Designing a minibinder against a CGNR zinc finger protein

How does a small protein grip a surface that mixes positive charges, polar loop residues and exposed hydrophobic side chains? That is the problem posed by this site on a zinc finger CGNR domain-containing protein from Actinomycetota.

Target sequence: MRTSQSAPGRLEVVREFVNTRDIEEDTDELANVAGATAWLRSSEVAGKGKLEVTDAGRRRLISFREALRELLLAGNRGEPLPEEALAELNQRSAGVELGLRFDTEGAKLYSACEGTDGAVAELLTIVAAAMRDGNWQRLKACPAEDCQWAFYDRSRNRSATWCQMGECGNRSKARAFRARRRRLSGGD

Starting binder, 68 residues: SADDLLDQVEAQIERLTEAVGSGDDVTLSLSAAGVTLTIEYDAEEDDSGDEAFDRIYDALEELYDAEQ

Predicted starting complex, target first:
């Protein structure tokens, strides 16, 4: 039985956001304004007010998504977080005003921003909370270049590397092994 | 041959994947030229199976190099 890919609680929507780009199938749910609008509505990360998605806002969503993917890849490899990805997150968070909301489940951060900026602000609060509670370390992107799917590592020692070891992991390693051996044997 | 060894790897990864899903220990192996390398999967210590997976590929490299 394969390891579950779903993240706990609100962190799952961040995983789904990164996975709006499916590299293996070469699809992108954010490829146009209509698709981005549909995703934002179904994911409920945009505020409850009027949702207006511009092409510029859509492009900012994509840049933010790919910055998150780069952070997840670097974290999985045990590498320093990329400066350009951190700069993108900091640029998106600049000027975001956050409030606190208290309910029976505790305190939560929220943003009054609307539209795509509101969606980004909401995603940023989720990421920040995960970084503080330790769950961020378990959110990873698959290192296979033809995959890079975001998955949540539920293993006890946080050691899972591949979104699916028997699929992406094996395919990636087998391909690399064959490529190295062909080069050593003269490549045909 | 590399293809023969990769076929073995595929079979052992199938066994590893089943063991990870069930939480059972398993002993995995690869063989070439009369040499057998074994990999022990311990579900308590390696619940993702990632360490055993890496060791399968280490064994593949070792056996392939020995054949050359």

The binder's two helices face a helical stretch of the target running from Met165 to Arg181, while a binder loop meets the target loop around Arg156. Every structure and binding outcome here comes from computation, not experiment. Each mutant is made from the running best, initially the starting binder.

1. Y57V on the binder: predicted binding is far down against the running best. The tyrosine, in helix 2, lies against target Lys173 and Ala174 and hydrogen-bonds to Asn170 and the Ala174 backbone. With valine, the binder cannot be placed reliably. A short, branched side chain probably cannot span the gap that the ring fills, and Tyr57 stays.

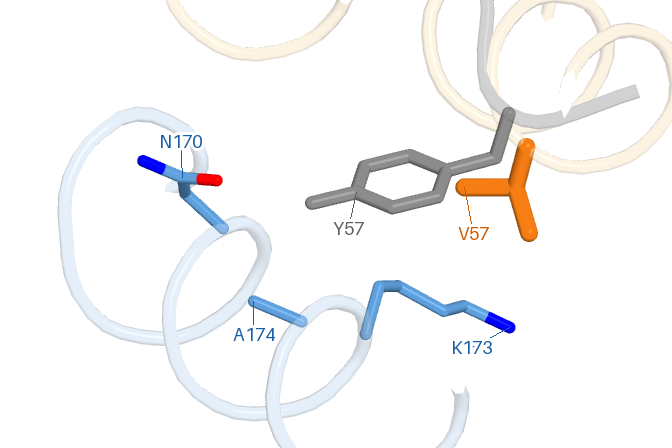
Y57V beside target Asn170, Lys173 and Ala174, with the old side chain gray, the new one orange and target residues blue. Throughout, dashed lines are the polar contacts of just the one model drawn; the text follows the consensus of the predictions, so the two can differ.

2. With I13W, the binder is predicted to bind much less strongly. Its Ile13, in helix 1, rests against target Asn170, and the mutant has no dependable bound arrangement. The indole may be too bulky for this spot, so isoleucine is retained.

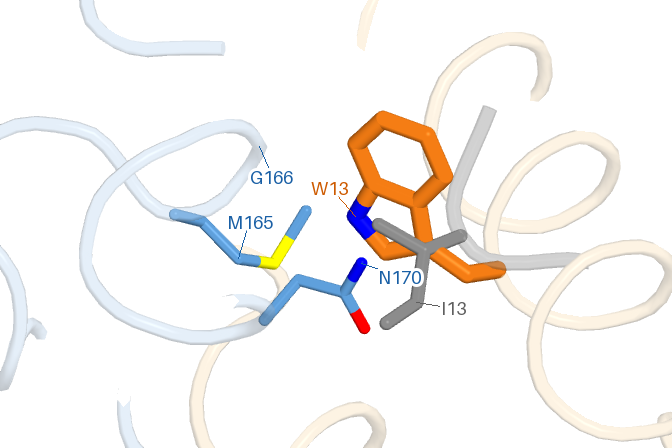
I13W with target Met165, Gly166 and Asn170.

3. The D50N mutant is a better predicted binder than the running best. Both aspartate and asparagine at this helix 2 position hydrogen-bond to target Thr161, so the contacts do not explain the gain. A neutral amide may cost less to remove from water than a carboxylate. D50N is carried forward.

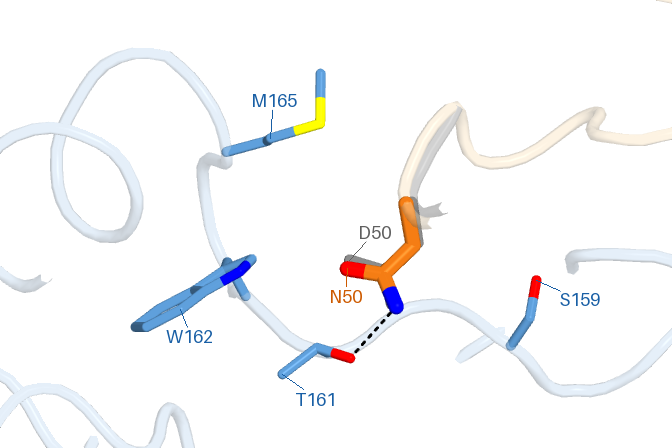
D50N near target Ser159, Thr161, Trp162 and Met165.

4. The V9H+Y57F pair is roughly neutral for predicted affinity. Binder position 9, in helix 1, only grazes target Asn170 with either residue. Phe57 gives up the tyrosine's hydrogen bonds to Asn170 but still covers target Lys173 and Ala174, while the binder loop gains hydrogen bonds to target Asn157 and Ser159. The ring seems to matter more than its hydroxyl, although the other changes could mask a loss. Neither mutation is kept.

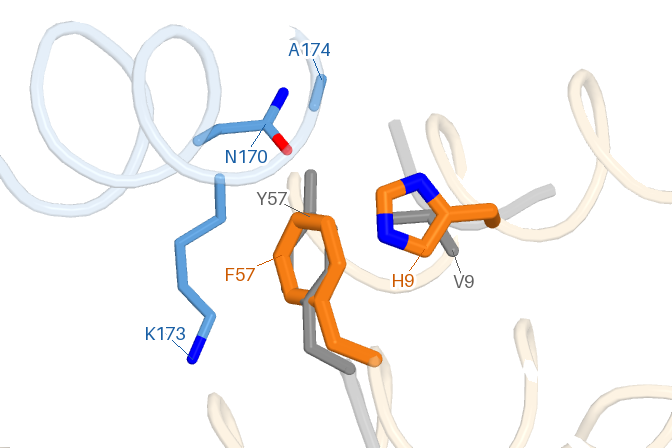
V9H+Y57F with target Asn170, Lys173 and Ala174.

5. D3L+E61R on the binder: computed binding falls steeply. Asp3, in helix 1, merely brushes target Arg178, whereas Glu61, in helix 2, contacts target Phe177 and forms a salt bridge with Arg180. The mutant yields no convincing complex. Repulsion between the new arginine and Arg180 is plausible, but the mutations are not tested separately. Both are dropped.

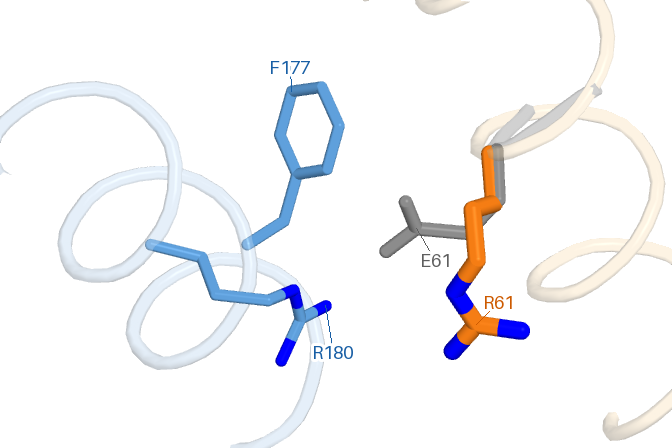
E61R laid onto the earlier design's pose, near target Phe177 and Arg180.

6. Given L6Y+E61L, the binder is expected to bind far less strongly. Its Leu6, in helix 1, nestles among target Ala174, Phe177 and Arg178, whereas Tyr6 meets only Phe177. Leu61 still touches target Phe177 and Arg180 but cannot form the salt bridge, and binder Ala2 loses Phe177. Poorer packing, lost charge pairing or both could outweigh a new hydrogen bond from binder Asn50 to the target Ser159 backbone. The pair is discarded.

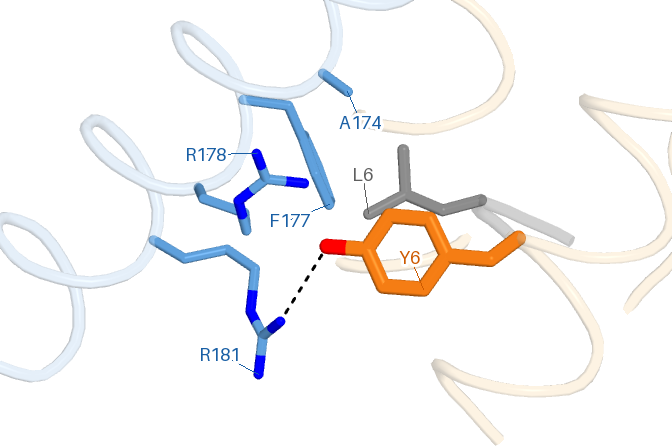
L6Y among target Ala174, Phe177, Arg178 and Arg181.

7. The L6V mutant is modelled as a much worse binder than the running best. Valine still reaches target Phe177 and Arg178 but not Ala174, and the salt bridge from binder Asp47 to target Arg156 disappears. Valine's shorter reach and weaker preference for helices may both contribute. The mutation is not kept.

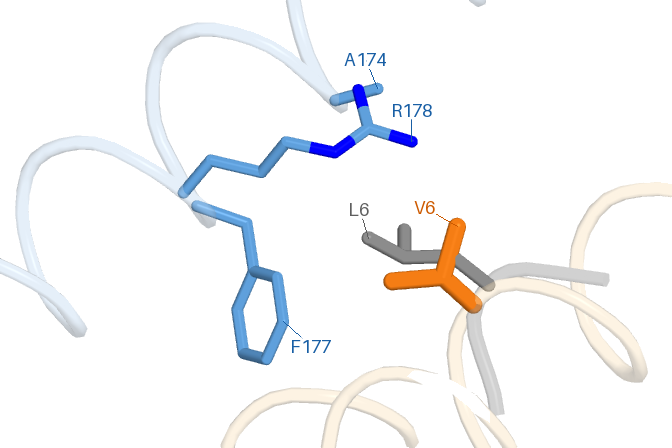
L6V with target Ala174, Phe177 and Arg178.

8. The D47S+S48F pair sharply reduces predicted affinity. In the binder loop, Asp47 holds target Arg156 by a salt bridge and a hydrogen bond to its backbone, while Ser48 hydrogen-bonds to target Ser159 and touches Ala160. No trustworthy placement emerges for the mutant. Lost polar pairing or crowding by phenylalanine could be responsible, and the loop stays as it is.

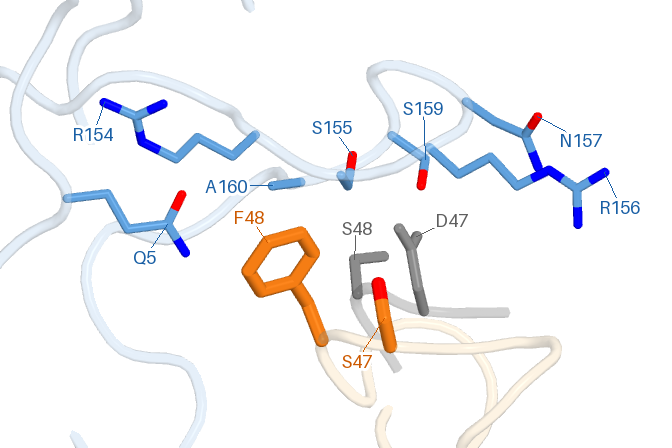
D47S+S48F near target Ser155, Arg156, Asn157, Ser159 and Ala160.

9. Y57V on the binder, now alongside Asn50: predicted binding is again far down. The tyrosine that engages target Asn170, Lys173 and Ala174 is gone, and the bound geometry becomes uncertain. D50N apparently cannot compensate for the missing ring, so Tyr57 remains.

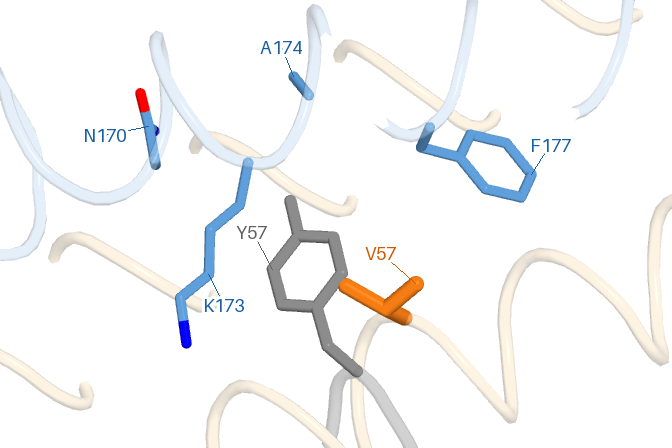
Y57V with target Asn170, Lys173, Ala174 and Phe177.

10. With F53L, the binder is predicted to bind more strongly. Its Phe53, in helix 2, contacts target Trp162, Met165, Gly169, Asn170 and Lys173. Leucine keeps only Met165, Gly169 and Lys173, while binder Asn50 gains a hydrogen bond to the target Ser159 backbone. A smaller hydrophobic residue may let the helix seat more comfortably, even though it touches less. F53L joins the running best.

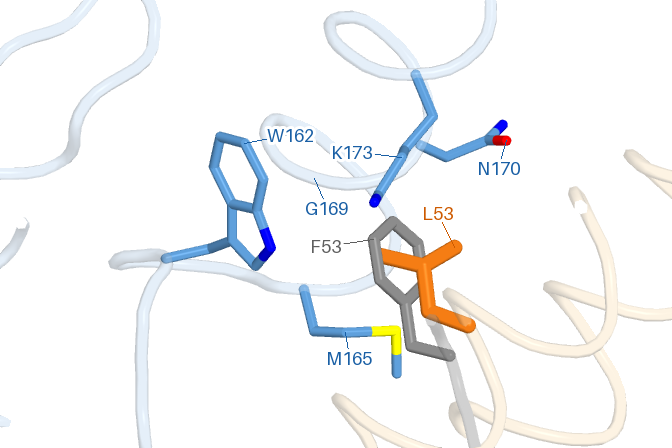
F53L among target Trp162, Met165, Gly169, Asn170 and Lys173.

11. The Y64G mutant is a worse predicted binder than the running best. Tyr64, late in helix 2, lies against target Phe177 and Arg181, whereas glycine scarcely reaches Arg181. Binder Ala2 and Leu6 also lose contacts, and new hydrogen bonds to target Arg156 and Asn157 do not make up the difference. Glycine probably both uncovers the target surface and loosens the helix. Tyr64 stays.

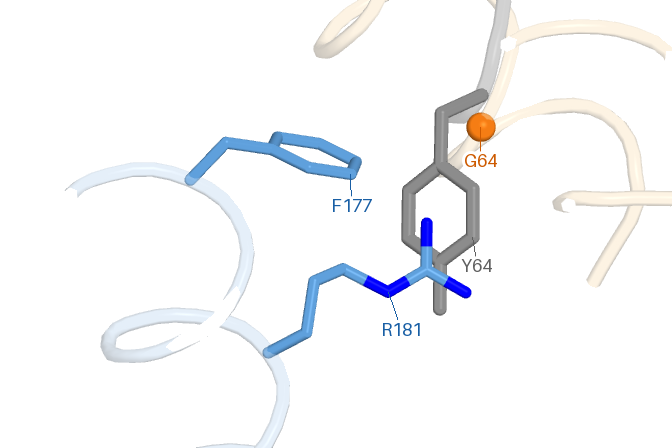
Y64G beside target Phe177 and Arg181.

12. The A2L+L6F pair enhances predicted affinity. In helix 1, Leu2 keeps alanine's contact with target Phe177 but loses Arg181, and Phe6 meets Phe177 and Arg178 just as leucine does. The binder loop gains hydrogen bonds to target Asn157, Ser159 and Ala160, while binder Tyr57 loses its bond to the target Asn170 backbone. Larger hydrophobic groups may enclose Phe177 better, though neither mutation can be credited alone. Both are carried forward.

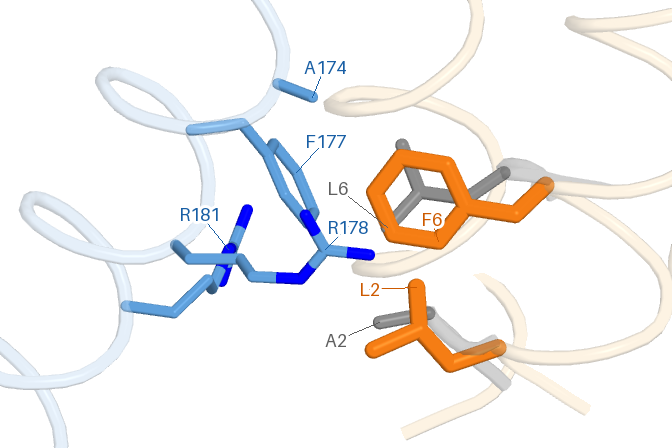
A2L+L6F with target Ala174, Phe177, Arg178 and Arg181.

13. Y57W on the binder: computed binding is about level with the running best. Like tyrosine, tryptophan hydrogen-bonds to target Asn170 and covers Lys173, Ala174 and Phe177. Added packing against Asn170 and a bond from the binder Ala43 backbone to target Arg156 bring no clear benefit. The position appears to accept various aromatic rings, and Tyr57 is retained.

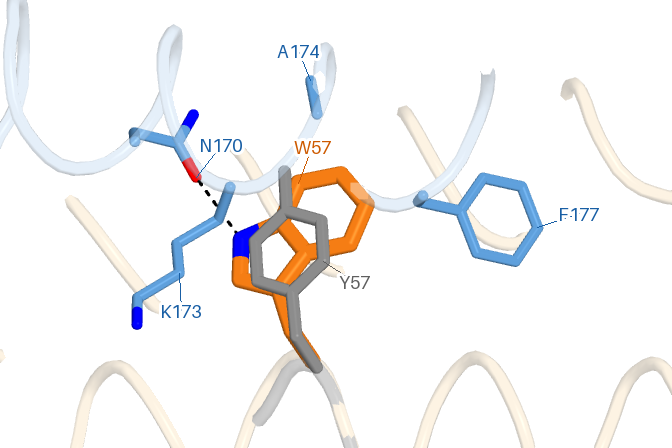
Y57W with target Asn170, Lys173, Ala174 and Phe177.

14. Given L16F, the binder is expected to bind less strongly. Either side chain at this helix 1 position touches target Met165, and the binder Ala43 backbone even gains a hydrogen bond to target Arg156, so the contacts leave the decline unexplained. The rigid ring may simply fit less well. Leu16 stays.

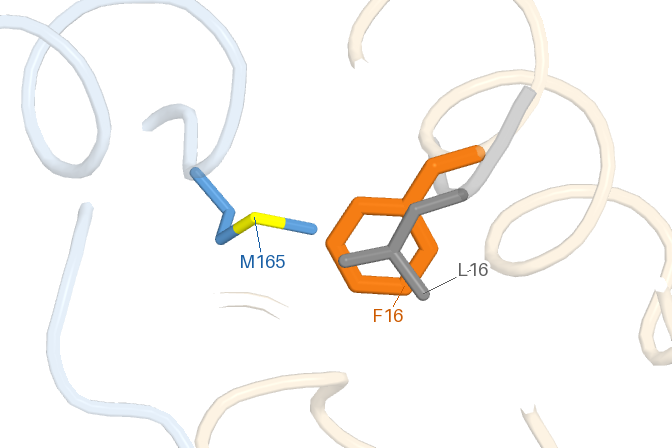
L16F next to target Met165.

15. The D47N+Y57D mutant is modelled as a far worse binder. In the running best, Asp47 hydrogen-bonds to target Arg156, Asn157 and Ser159, and Tyr57 stretches from target Asn170 to Phe177. The mutant cannot be positioned with confidence. Losing the ring would fit the Y57V results, but D47N may contribute too. Neither is kept.

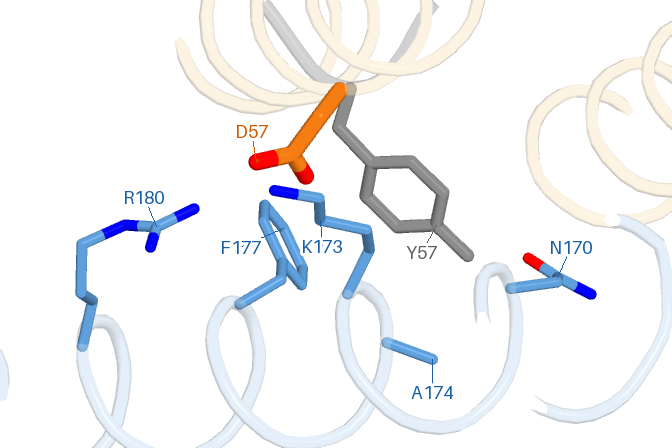
Y57D laid onto the earlier design's pose, near target Asn170, Lys173, Ala174, Phe177 and Arg180.

16. The L53Q mutation greatly reduces predicted affinity. Glutamine retains leucine's contacts with target Met165 and Lys173 and adds a hydrogen bond to the Met165 backbone, but loses Gly169. Binder Ser48 also lets go of target Ala160, although Tyr57 regains its bond to the target Asn170 backbone. The new bonds probably fail to repay the cost of burying a polar amide. Leu53 remains.

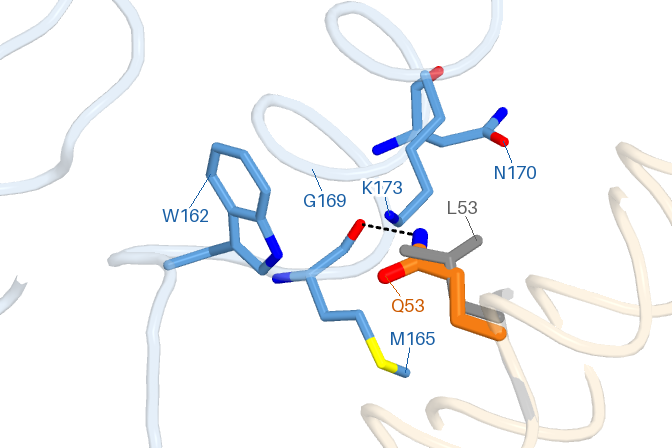
L53Q among target Trp162, Met165, Gly169, Asn170 and Lys173.

17. With E44Y+L53W, the binder is predicted to bind much less strongly. Glu44, in its loop, forms a salt bridge with target Arg156, and Leu53 fits against target Met165, Gly169 and Lys173. The mutant finds no credible binding mode. Tyrosine removes the charge and tryptophan may overfill the space, but their effects cannot be separated. Both are dropped.

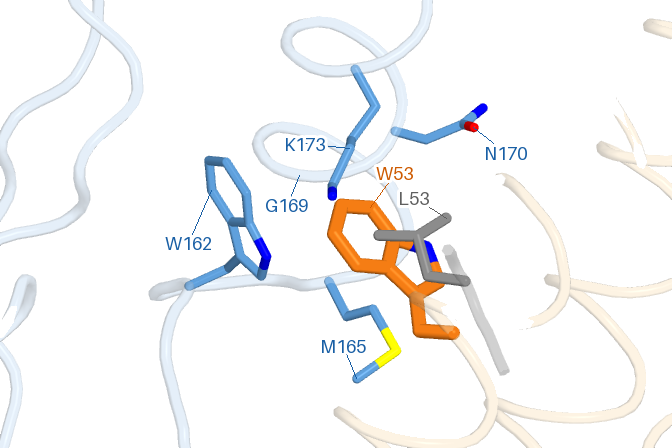
L53W among target Trp162, Met165, Gly169, Asn170 and Lys173.

The overall best design carries A2L+L6F+D50N+F53L. Its interface is modelled with confidence, and its predicted binding is far better than that of the starting binder.

Final sequence: SLDDLFDQVEAQIERLTEAVGSGDDVTLSLSAAGVTLTIEYDAEEDDSGNEALDRIYDALEELYDAEQ

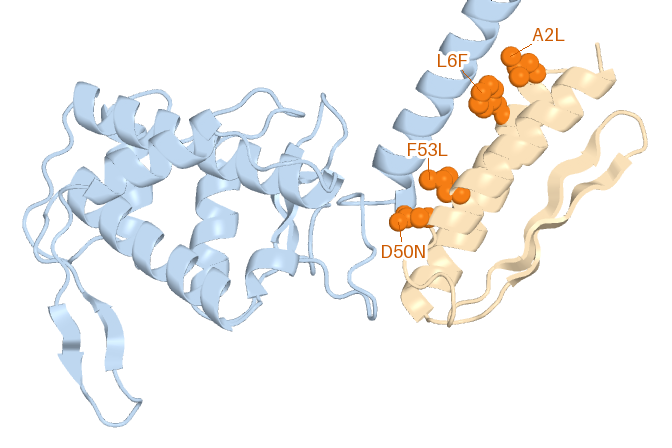
The final complex, with the target pale blue, the binder pale orange and the side chains of A2L+L6F+D50N+F53L as orange spheres.

At the centre of this interface, the predictions favor an aromatic ring at binder position 57, lying across target Lys173 and Ala174, and a medium-sized hydrophobic residue at 53, facing target Met165 and Gly169. Nearby, binder Ile13 and Leu16 fare better than the larger aromatics tried. Around target Phe177, they favor generous hydrophobic cover, from binder Leu2 and Phe6 together and from Tyr64.

Along the target loop, the predictions prefer neutral asparagine to aspartate at binder position 50. They also support keeping binder Asp47 and Ser48 for hydrogen bonds, and Glu44 and Glu61 opposite target arginines, although that evidence comes only from paired mutations. The changes to avoid are valine at binder positions 6 or 57, glycine at 64, bulky rings at 13 or 16, and a polar amide at 53, even when it offers an extra hydrogen bond.